A histidine, the only aromatic residue in the binding site, sits near one end of a helical surface that runs from polar and charged side chains to a patch of leucine and isoleucine. The target is a four helix bundle protein from Idiomarina, possibly one domain of a longer chain.

Target sequence: MSYKKLRVWQGAMEIAVEVLRLAEPCRNFALVDQIRRSAISVPSNIAEGITRESEKEKNHFLNIAKASNAELETQLLIAMELGYFEQDVCKRLLQQQQKVNFQLHHLKNKVALKARPT

The starting design is a 91-residue minibinder that meets this surface mainly through its first two helices.

Starting sequence: SLRTIALNRGLKGIAQADDAEELEINYGAHQRSAELFIEVLEHRIEKAKKKGTKKAKKRIKDLRRQIKDIRKDMKKAEKRFKRRQKELKKQ

All structures and changes in binding come from a computer model, and none has been measured. Each trial mutates the working design, the best binder so far, and is compared with it.

What follows from p.Arg9Leu in the binder's first helix, where arginine forms a salt bridge with target Glu73 and a hydrogen bond with target Gln98? Predicted affinity decreases sharply, and the model cannot place the binder reliably. Leucine offers neither charge nor a hydrogen-bonding side chain, which probably explains the loss. Arg9 stays.

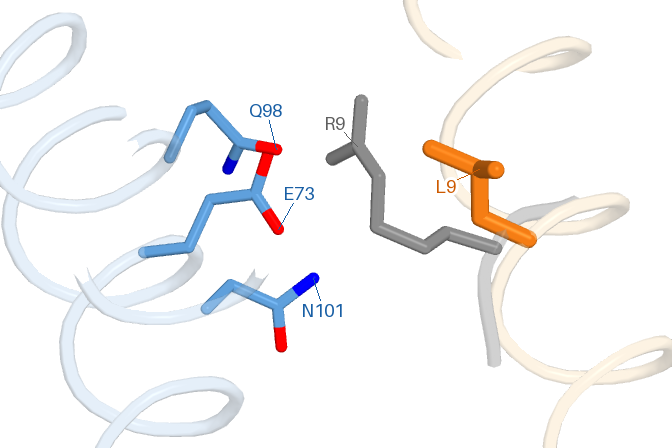
Binder p.Arg9Leu near target Glu73, Gln98 and Asn101, with the old side chain gray, the new one orange and target residues blue. Here and below, any dashes link polar atoms that lie close in one sampled model; some don't hold up in repeat predictions, and the text doesn't count them.

How do p.Asp18Thr and p.Ile25Leu fare together, when the loop aspartate grazes target Lys108 and the second-helix isoleucine rests on target Asn63? The variant is a better predicted binder and becomes the working design. Thr18 hydrogen-bonds to target Lys108, while Leu25 reaches target Ile64 as well as Asn63. Binder Glu21 also gains a hydrogen bond to that asparagine. Either mutation could be responsible.

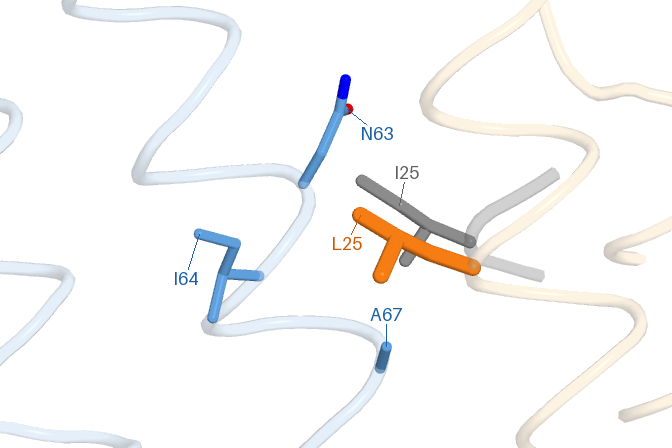
Binder p.Ile25Leu beside target Asn63, Ile64 and Ala67.

What does p.Asp19Thr do in the binder's loop, where aspartate hydrogen-bonds to target Asn59? By the model, the variant is far less likely to bind, and its position on the target is uncertain. Threonine can form hydrogen bonds too, so the carboxylate's charge or geometry seems to matter. Asp19 is kept.

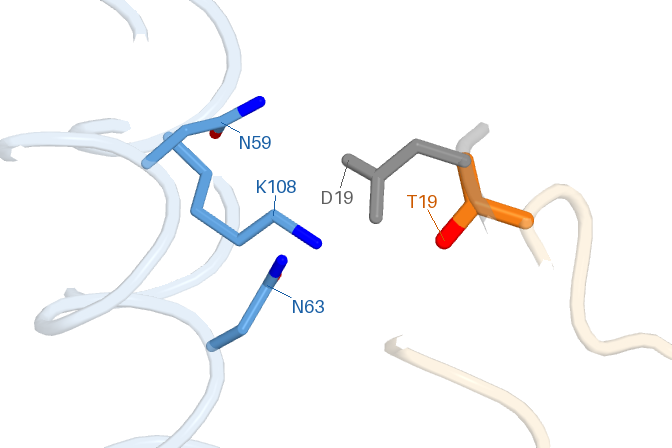
Binder p.Asp19Thr with target Asn59, Asn63 and Lys108.

Binder Glu22 lies against target Asn63 and forms salt bridges with Lys66 and Lys108, while binder Leu36 brushes target Leu31, Gln34, Gln75 and Ile78. What comes of p.Glu22Leu with p.Leu36Ile? The pair is far inferior by the score and is discarded. No dependable complex emerges. Removing an acid from between lysines is a plausible cause, though the isoleucine may contribute.

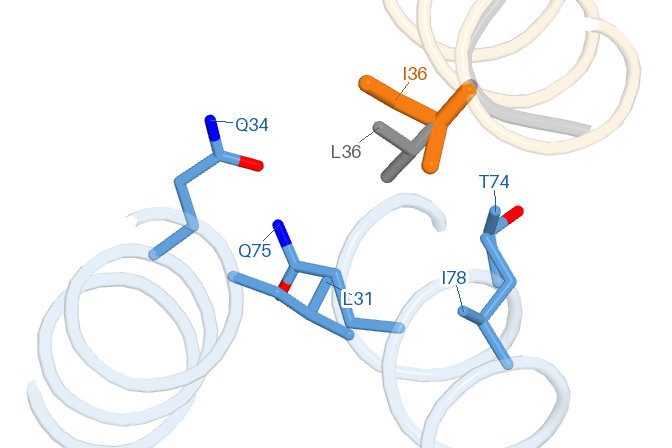
Binder p.Leu36Ile among target Leu31, Gln34, Gln75 and Ile78.

How does the binder respond to p.Ala6Thr and p.Arg44Met, given that the alanine touches target Glu73 and the arginine hydrogen-bonds to the backbone of target Glu81? It becomes a much poorer predicted binder, so neither is kept. Thr6 lies against target Thr74 and Leu77, and Met44 finds no lasting partner. The lost hydrogen bond or a poorly accommodated hydroxyl could each be the cost.

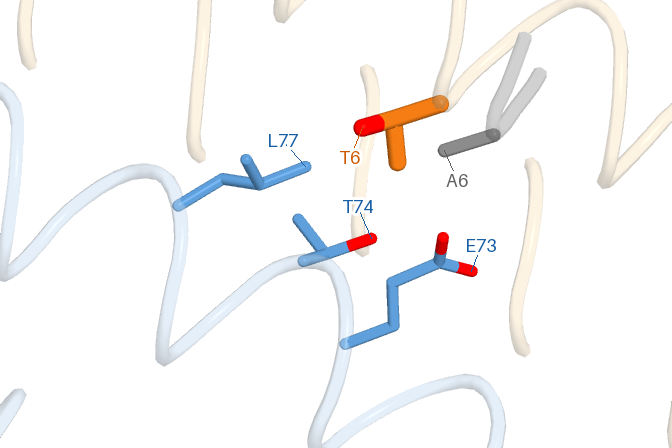
Binder p.Ala6Thr near target Glu73, Thr74 and Leu77.

What about p.Ala6Val alone, replacing the same alanine beside target Glu73? Predicted affinity increases, and valine joins the working design. Val6 packs against target Thr74 and Ile78, and binder Leu2 gains target Ile78 and Leu82, although binder Phe37 leaves Thr74. Valine resembles threonine in shape but lacks the hydroxyl, so added nonpolar bulk appears to suit this spot.

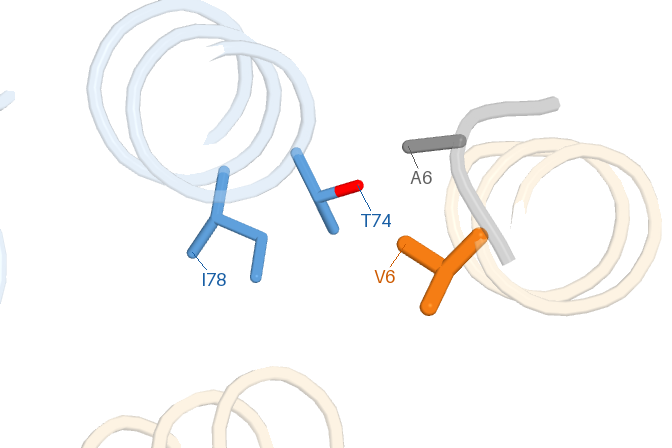
Binder p.Ala6Val beside target Thr74 and Ile78.

Binder Leu2 now covers target Leu77, Ile78, Glu81 and Leu82, and binder Phe37 shares Ile78 and Leu82. Where do p.Leu2Ala and p.Phe37Arg lead? The result is far inferior by the score, with no trustworthy placement, and is set aside. One mutation shrinks a nonpolar side chain and the other brings charge to a greasy patch; either could spoil the packing.

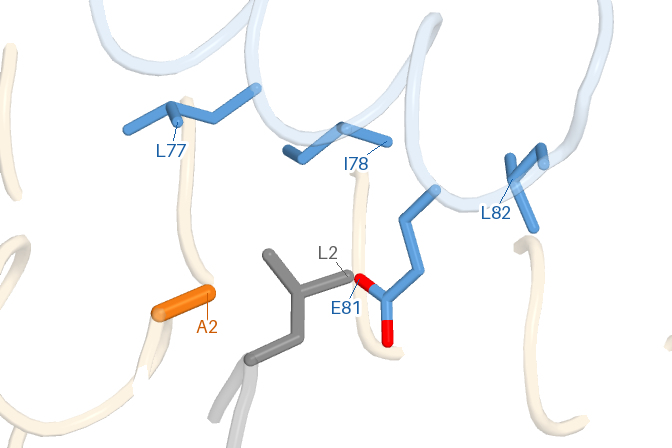
Binder p.Leu2Ala with target Leu77, Ile78, Glu81 and Leu82.

What is the effect of p.Leu25Asn and p.Arg32Phe, where the leucine contacts target Asn63 and Ile64 and the arginine forms a salt bridge with target Glu71? The model rates binding as much less likely and settles on no clear arrangement. A nonpolar contact and a charge pair are given up together, so their costs cannot be separated. Both mutations are dropped.

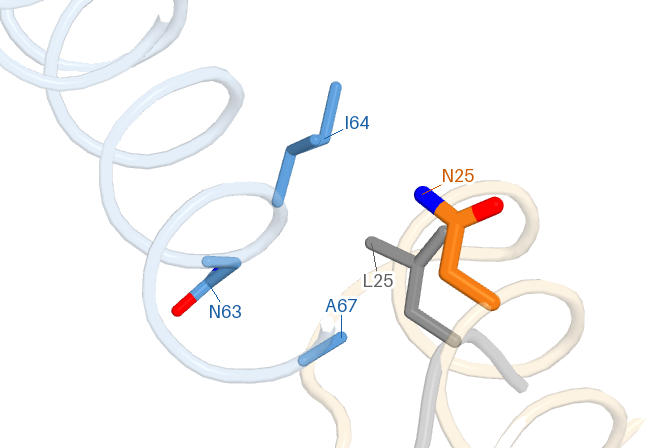
Binder p.Leu25Asn near target Asn63, Ile64 and Ala67.

In the second helix, binder Leu36 meets target Ala30, Leu31, Gln34 and Gln75, and Phe37 meets target Ile78 and Leu82. How do p.Leu36Ile and p.Phe37Gln perform? Predicted affinity decreases steeply, and the working design stands. Ile36 keeps most of leucine's partners, missing Gln75, but Gln37 holds none. This points toward loss of the ring's nonpolar surface, without clearing the isoleucine.

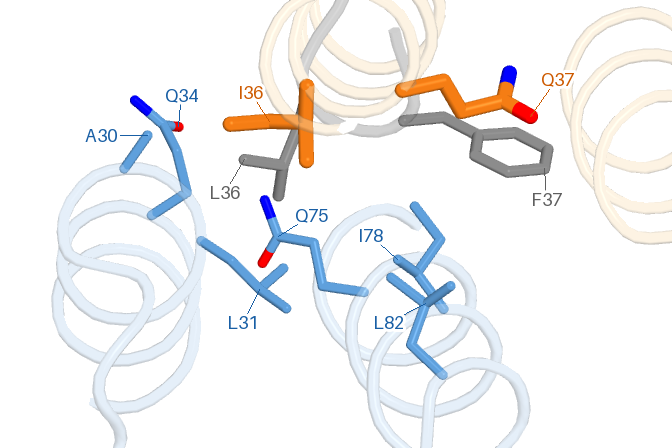
Binder p.Leu36Ile and p.Phe37Gln with target Ala30, Leu31, Gln34, Gln75, Ile78 and Leu82.

What happens with p.Glu22Lys and p.Asn26His, replacing the glutamate paired with target Lys66 and Lys108 and an asparagine that just reaches target Ala67? This is a far poorer predicted binder, which the model cannot position with confidence, and it is rejected. Lys22 would face like charges, making repulsion a likely reason. The histidine's share is unknown.

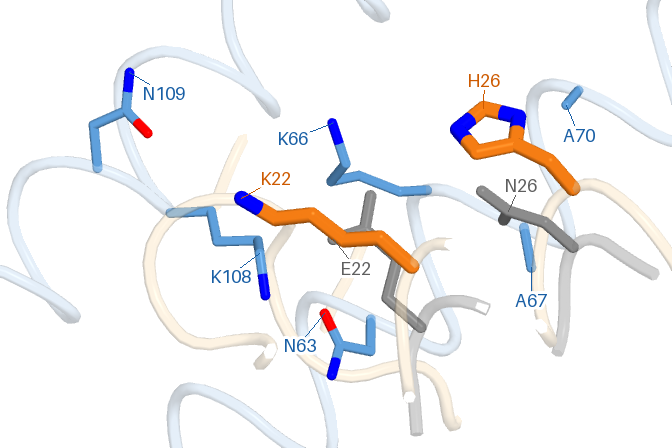
Binder p.Glu22Lys and p.Asn26His near target Asn63, Lys66, Ala67 and Lys108.

Binder His43, in the second helix, has no consistent contact with the target. What does p.His43Gly do? The variant is superior by the score and is carried forward. Glycine makes no lasting contact either, and it usually destabilizes helices, so the contacts leave this gain unexplained.

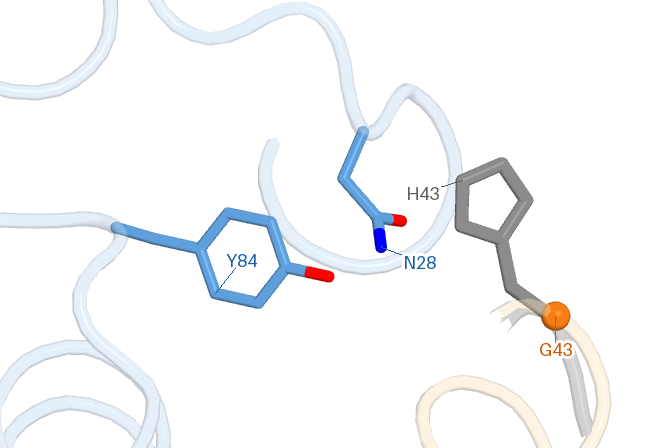
Binder p.His43Gly with target Asn28 and Tyr84.

How does the reversion p.Thr18Asp compare, given threonine's hydrogen bond to target Lys108? Predicted affinity is about the same, and Thr18 stays. Asp18 forms a salt bridge with that lysine, while binder Asp19 loses a hydrogen bond to target Asn63. Either polar residue seems to serve, suggesting that Leu25 supplied the gain when positions 18 and 25 changed together.

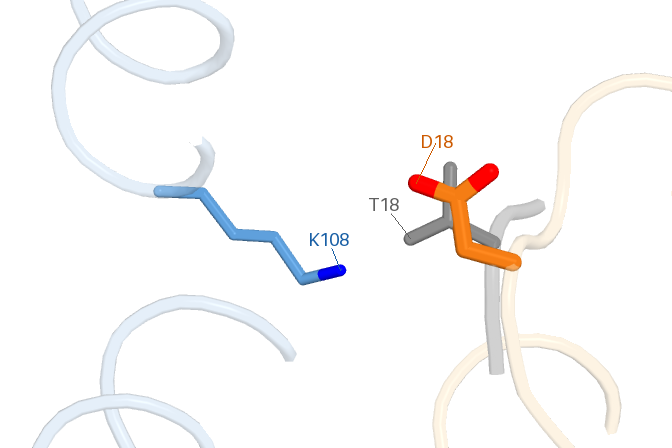
Binder p.Thr18Asp beside target Lys108.

Binder Glu21 rests on target His60 and hydrogen-bonds to both it and Asn63. What results from shortening it with p.Glu21Asp? By the model, the variant is about as likely to bind, so Glu21 remains. Aspartate preserves the same contacts, apparently because a carboxylate can reach these partners at either length.

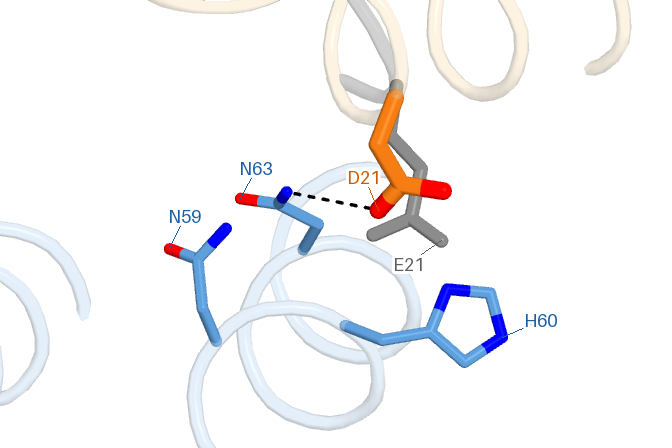
Binder p.Glu21Asp with target Asn59, His60 and Asn63.

What if p.Glu21Ala replaces that partner of target His60 and Asn63, while p.Glu22Arg replaces the partner of target Lys66 and Lys108? Predicted affinity decreases greatly, no reliable complex forms in the model, and both are discarded. Alanine cannot supply the side-chain hydrogen bonds, and arginine puts positive charge near the lysines. Both probably hurt.

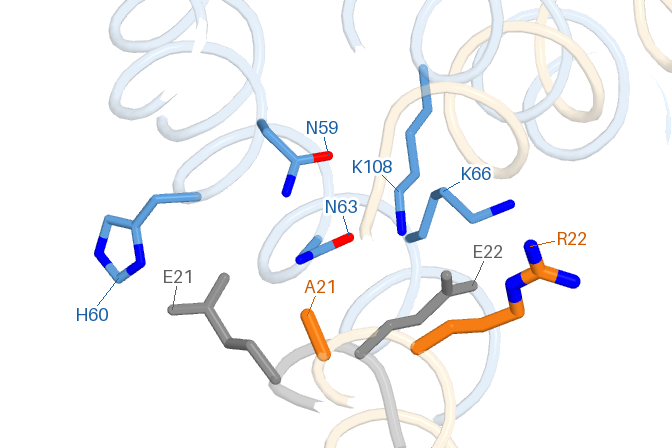
Binder p.Glu21Ala and p.Glu22Arg among target His60, Asn63, Lys66 and Lys108.

Binder Glu39 only skims target Ala30. How does p.Glu39Phe turn out? It gives a much poorer predicted binder and is not kept. Phe39 finds no stable partner, and the binder shifts: its Leu2 leaves target Ile78, Glu81 and Leu82, while its Val6 and Arg9 gain contacts. The ring may disturb the overall fit, but the contacts do not show how.

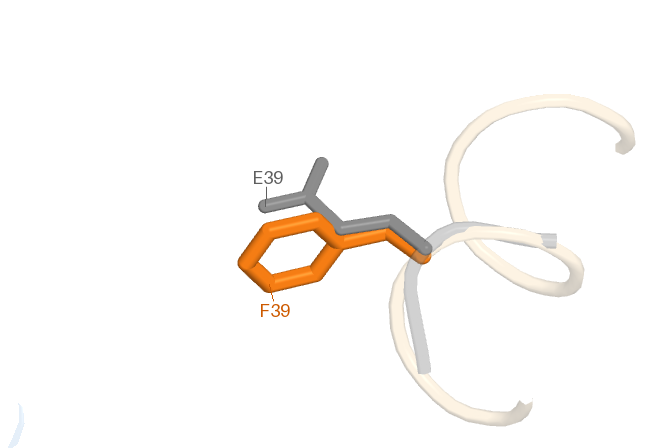
Close-up of binder p.Glu39Phe, with no target residue near enough to draw.

What do p.Glu22Gln and p.Leu41Arg achieve, where the glutamate pairs with target Lys66 and Lys108 and the leucine lightly touches target Leu82? The variant is inferior by the score, so the working design is unchanged. Gln22 still lies against target Asn63 and Lys108 but loses the salt bridges, and Arg41 forms one with target Glu81. That new pairing may not repay the missing charge at 22.

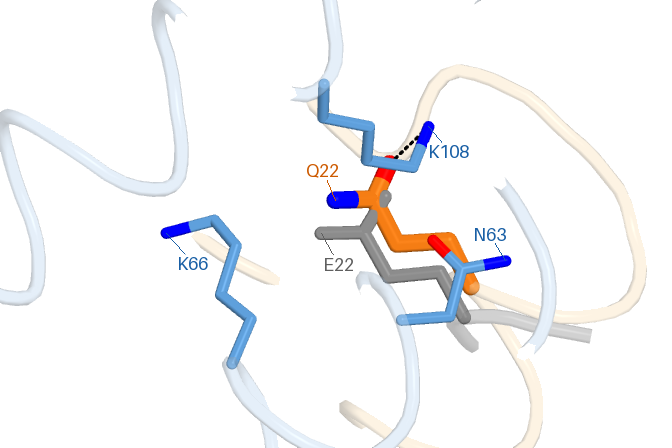
Binder p.Glu22Gln near target Asn63, Lys66 and Lys108.

Binder Ile5 grazes target Leu77, and Leu25 sits against target Asn63 and Ile64. What is the outcome of p.Ile5Asp with p.Leu25Ala? Binding is far less likely, by the model, and neither mutation is retained. Asp5 has no regular partner, and Ala25 only brushes target Asn63 and Ala67. Reduced nonpolar packing at either position could account for the decline.

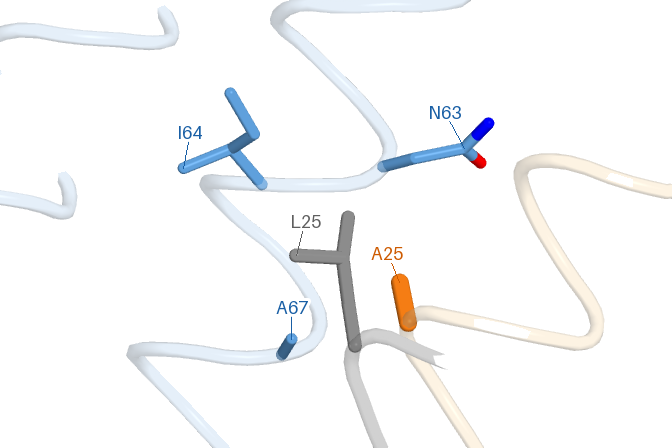
Binder p.Leu25Ala with target Asn63, Ile64 and Ala67.

How do p.Gly13Ser and p.Asn26Met fare, when the first-helix glycine has no steady partner and the asparagine scarcely meets target Ala67? Predicted affinity increases, and both enter the working design. Met26 packs against target Lys66 and Ala67, while Ser13 makes no lasting contact. Binder Arg9 engages target Gln98, and binder Leu2 withdraws from target Ile78, Glu81 and Leu82. Methionine's long nonpolar chain is the more visible explanation, but serine could help by steadying its helix.

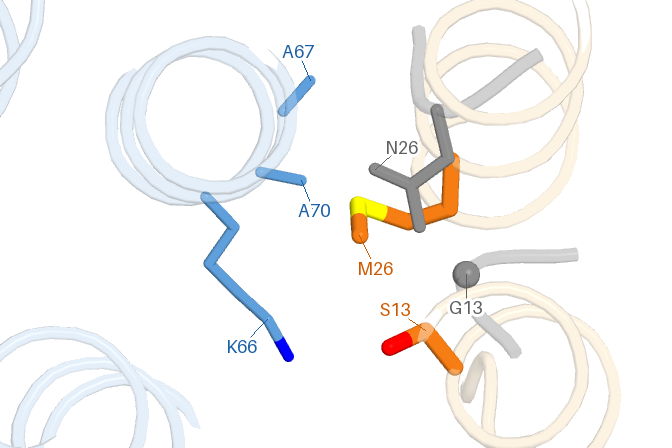
Binder p.Asn26Met and p.Gly13Ser with target Lys66, Ala67 and Ala70.

What follows from p.Leu25Ile, at the contact with target Asn63 and Ile64, together with p.Lys75Arg, at a third-helix position with no steady target contact? The pair is far inferior by the score and is dropped. Ile25 keeps the same partners and Arg75 gains none, but binder Arg9 loses target Gln98. Isoleucine's branching near the backbone may fit less well, consistent with the earlier gain on introducing leucine, though the arginine cannot be excluded.

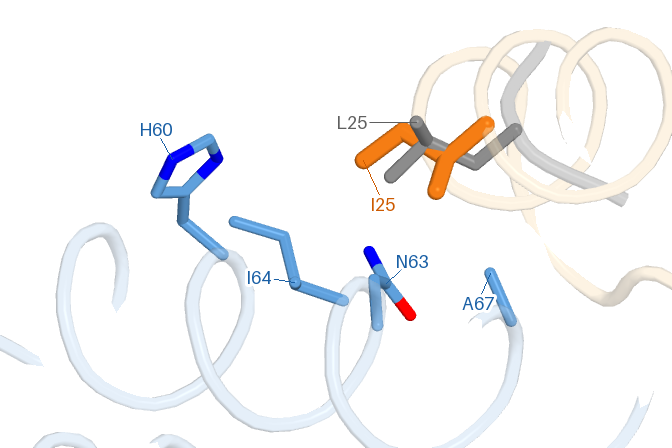
Binder p.Leu25Ile among target His60, Asn63, Ile64 and Ala67.

The best design overall carries p.Ala6Val, p.Gly13Ser, p.Asp18Thr, p.Ile25Leu, p.Asn26Met and p.His43Gly. It is a far better predicted binder than the start, with a confidently modelled interface.

Final sequence: SLRTIVLNRGLKSIAQATDAEELELMYGAHQRSAELFIEVLEGRIEKAKKKGTKKAKKRIKDLRRQIKDIRKDMKKAEKRFKRRQKELKKQ

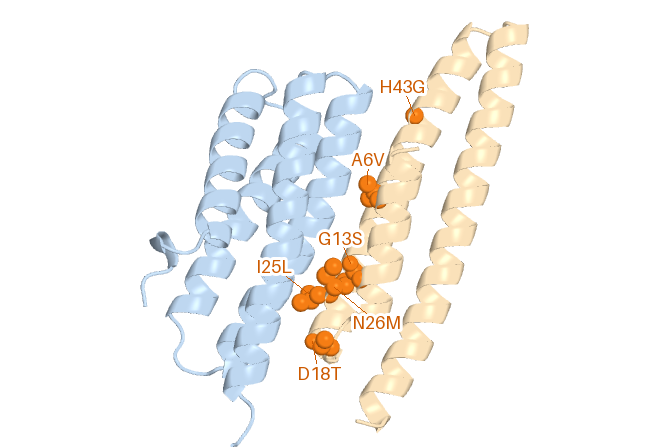
The final complex, with the target pale blue, the binder pale orange and side chains that differ from the start as orange spheres.

Against this target, the predictions favor acids at the polar end: binder Asp19 for target Asn59, Asn63 and Lys108, glutamate or aspartate at 21 for target His60 and Asn63, and Glu22 for target Lys66 and Lys108. Binder position 18 accepts threonine or aspartate. The target's Glu73 and Glu71 are matched by binder Arg9 and Arg32, with firmer evidence for Arg9.

The favored nonpolar contacts are binder Val6 near target Glu73, Leu25 on target Asn63 and Ile64, and probably Met26 on target Lys66 and Ala67. Binder Leu2, Phe37 and Val40 cover the target's Leu77, Ile78 and Leu82 patch. The model argues against leucine at binder position 9, threonine at 19 and phenylalanine at 39. On the weaker evidence of paired mutations, it also disfavors neutral or positive residues at 22, and small or polar replacements for Leu2, Leu25 and Phe37.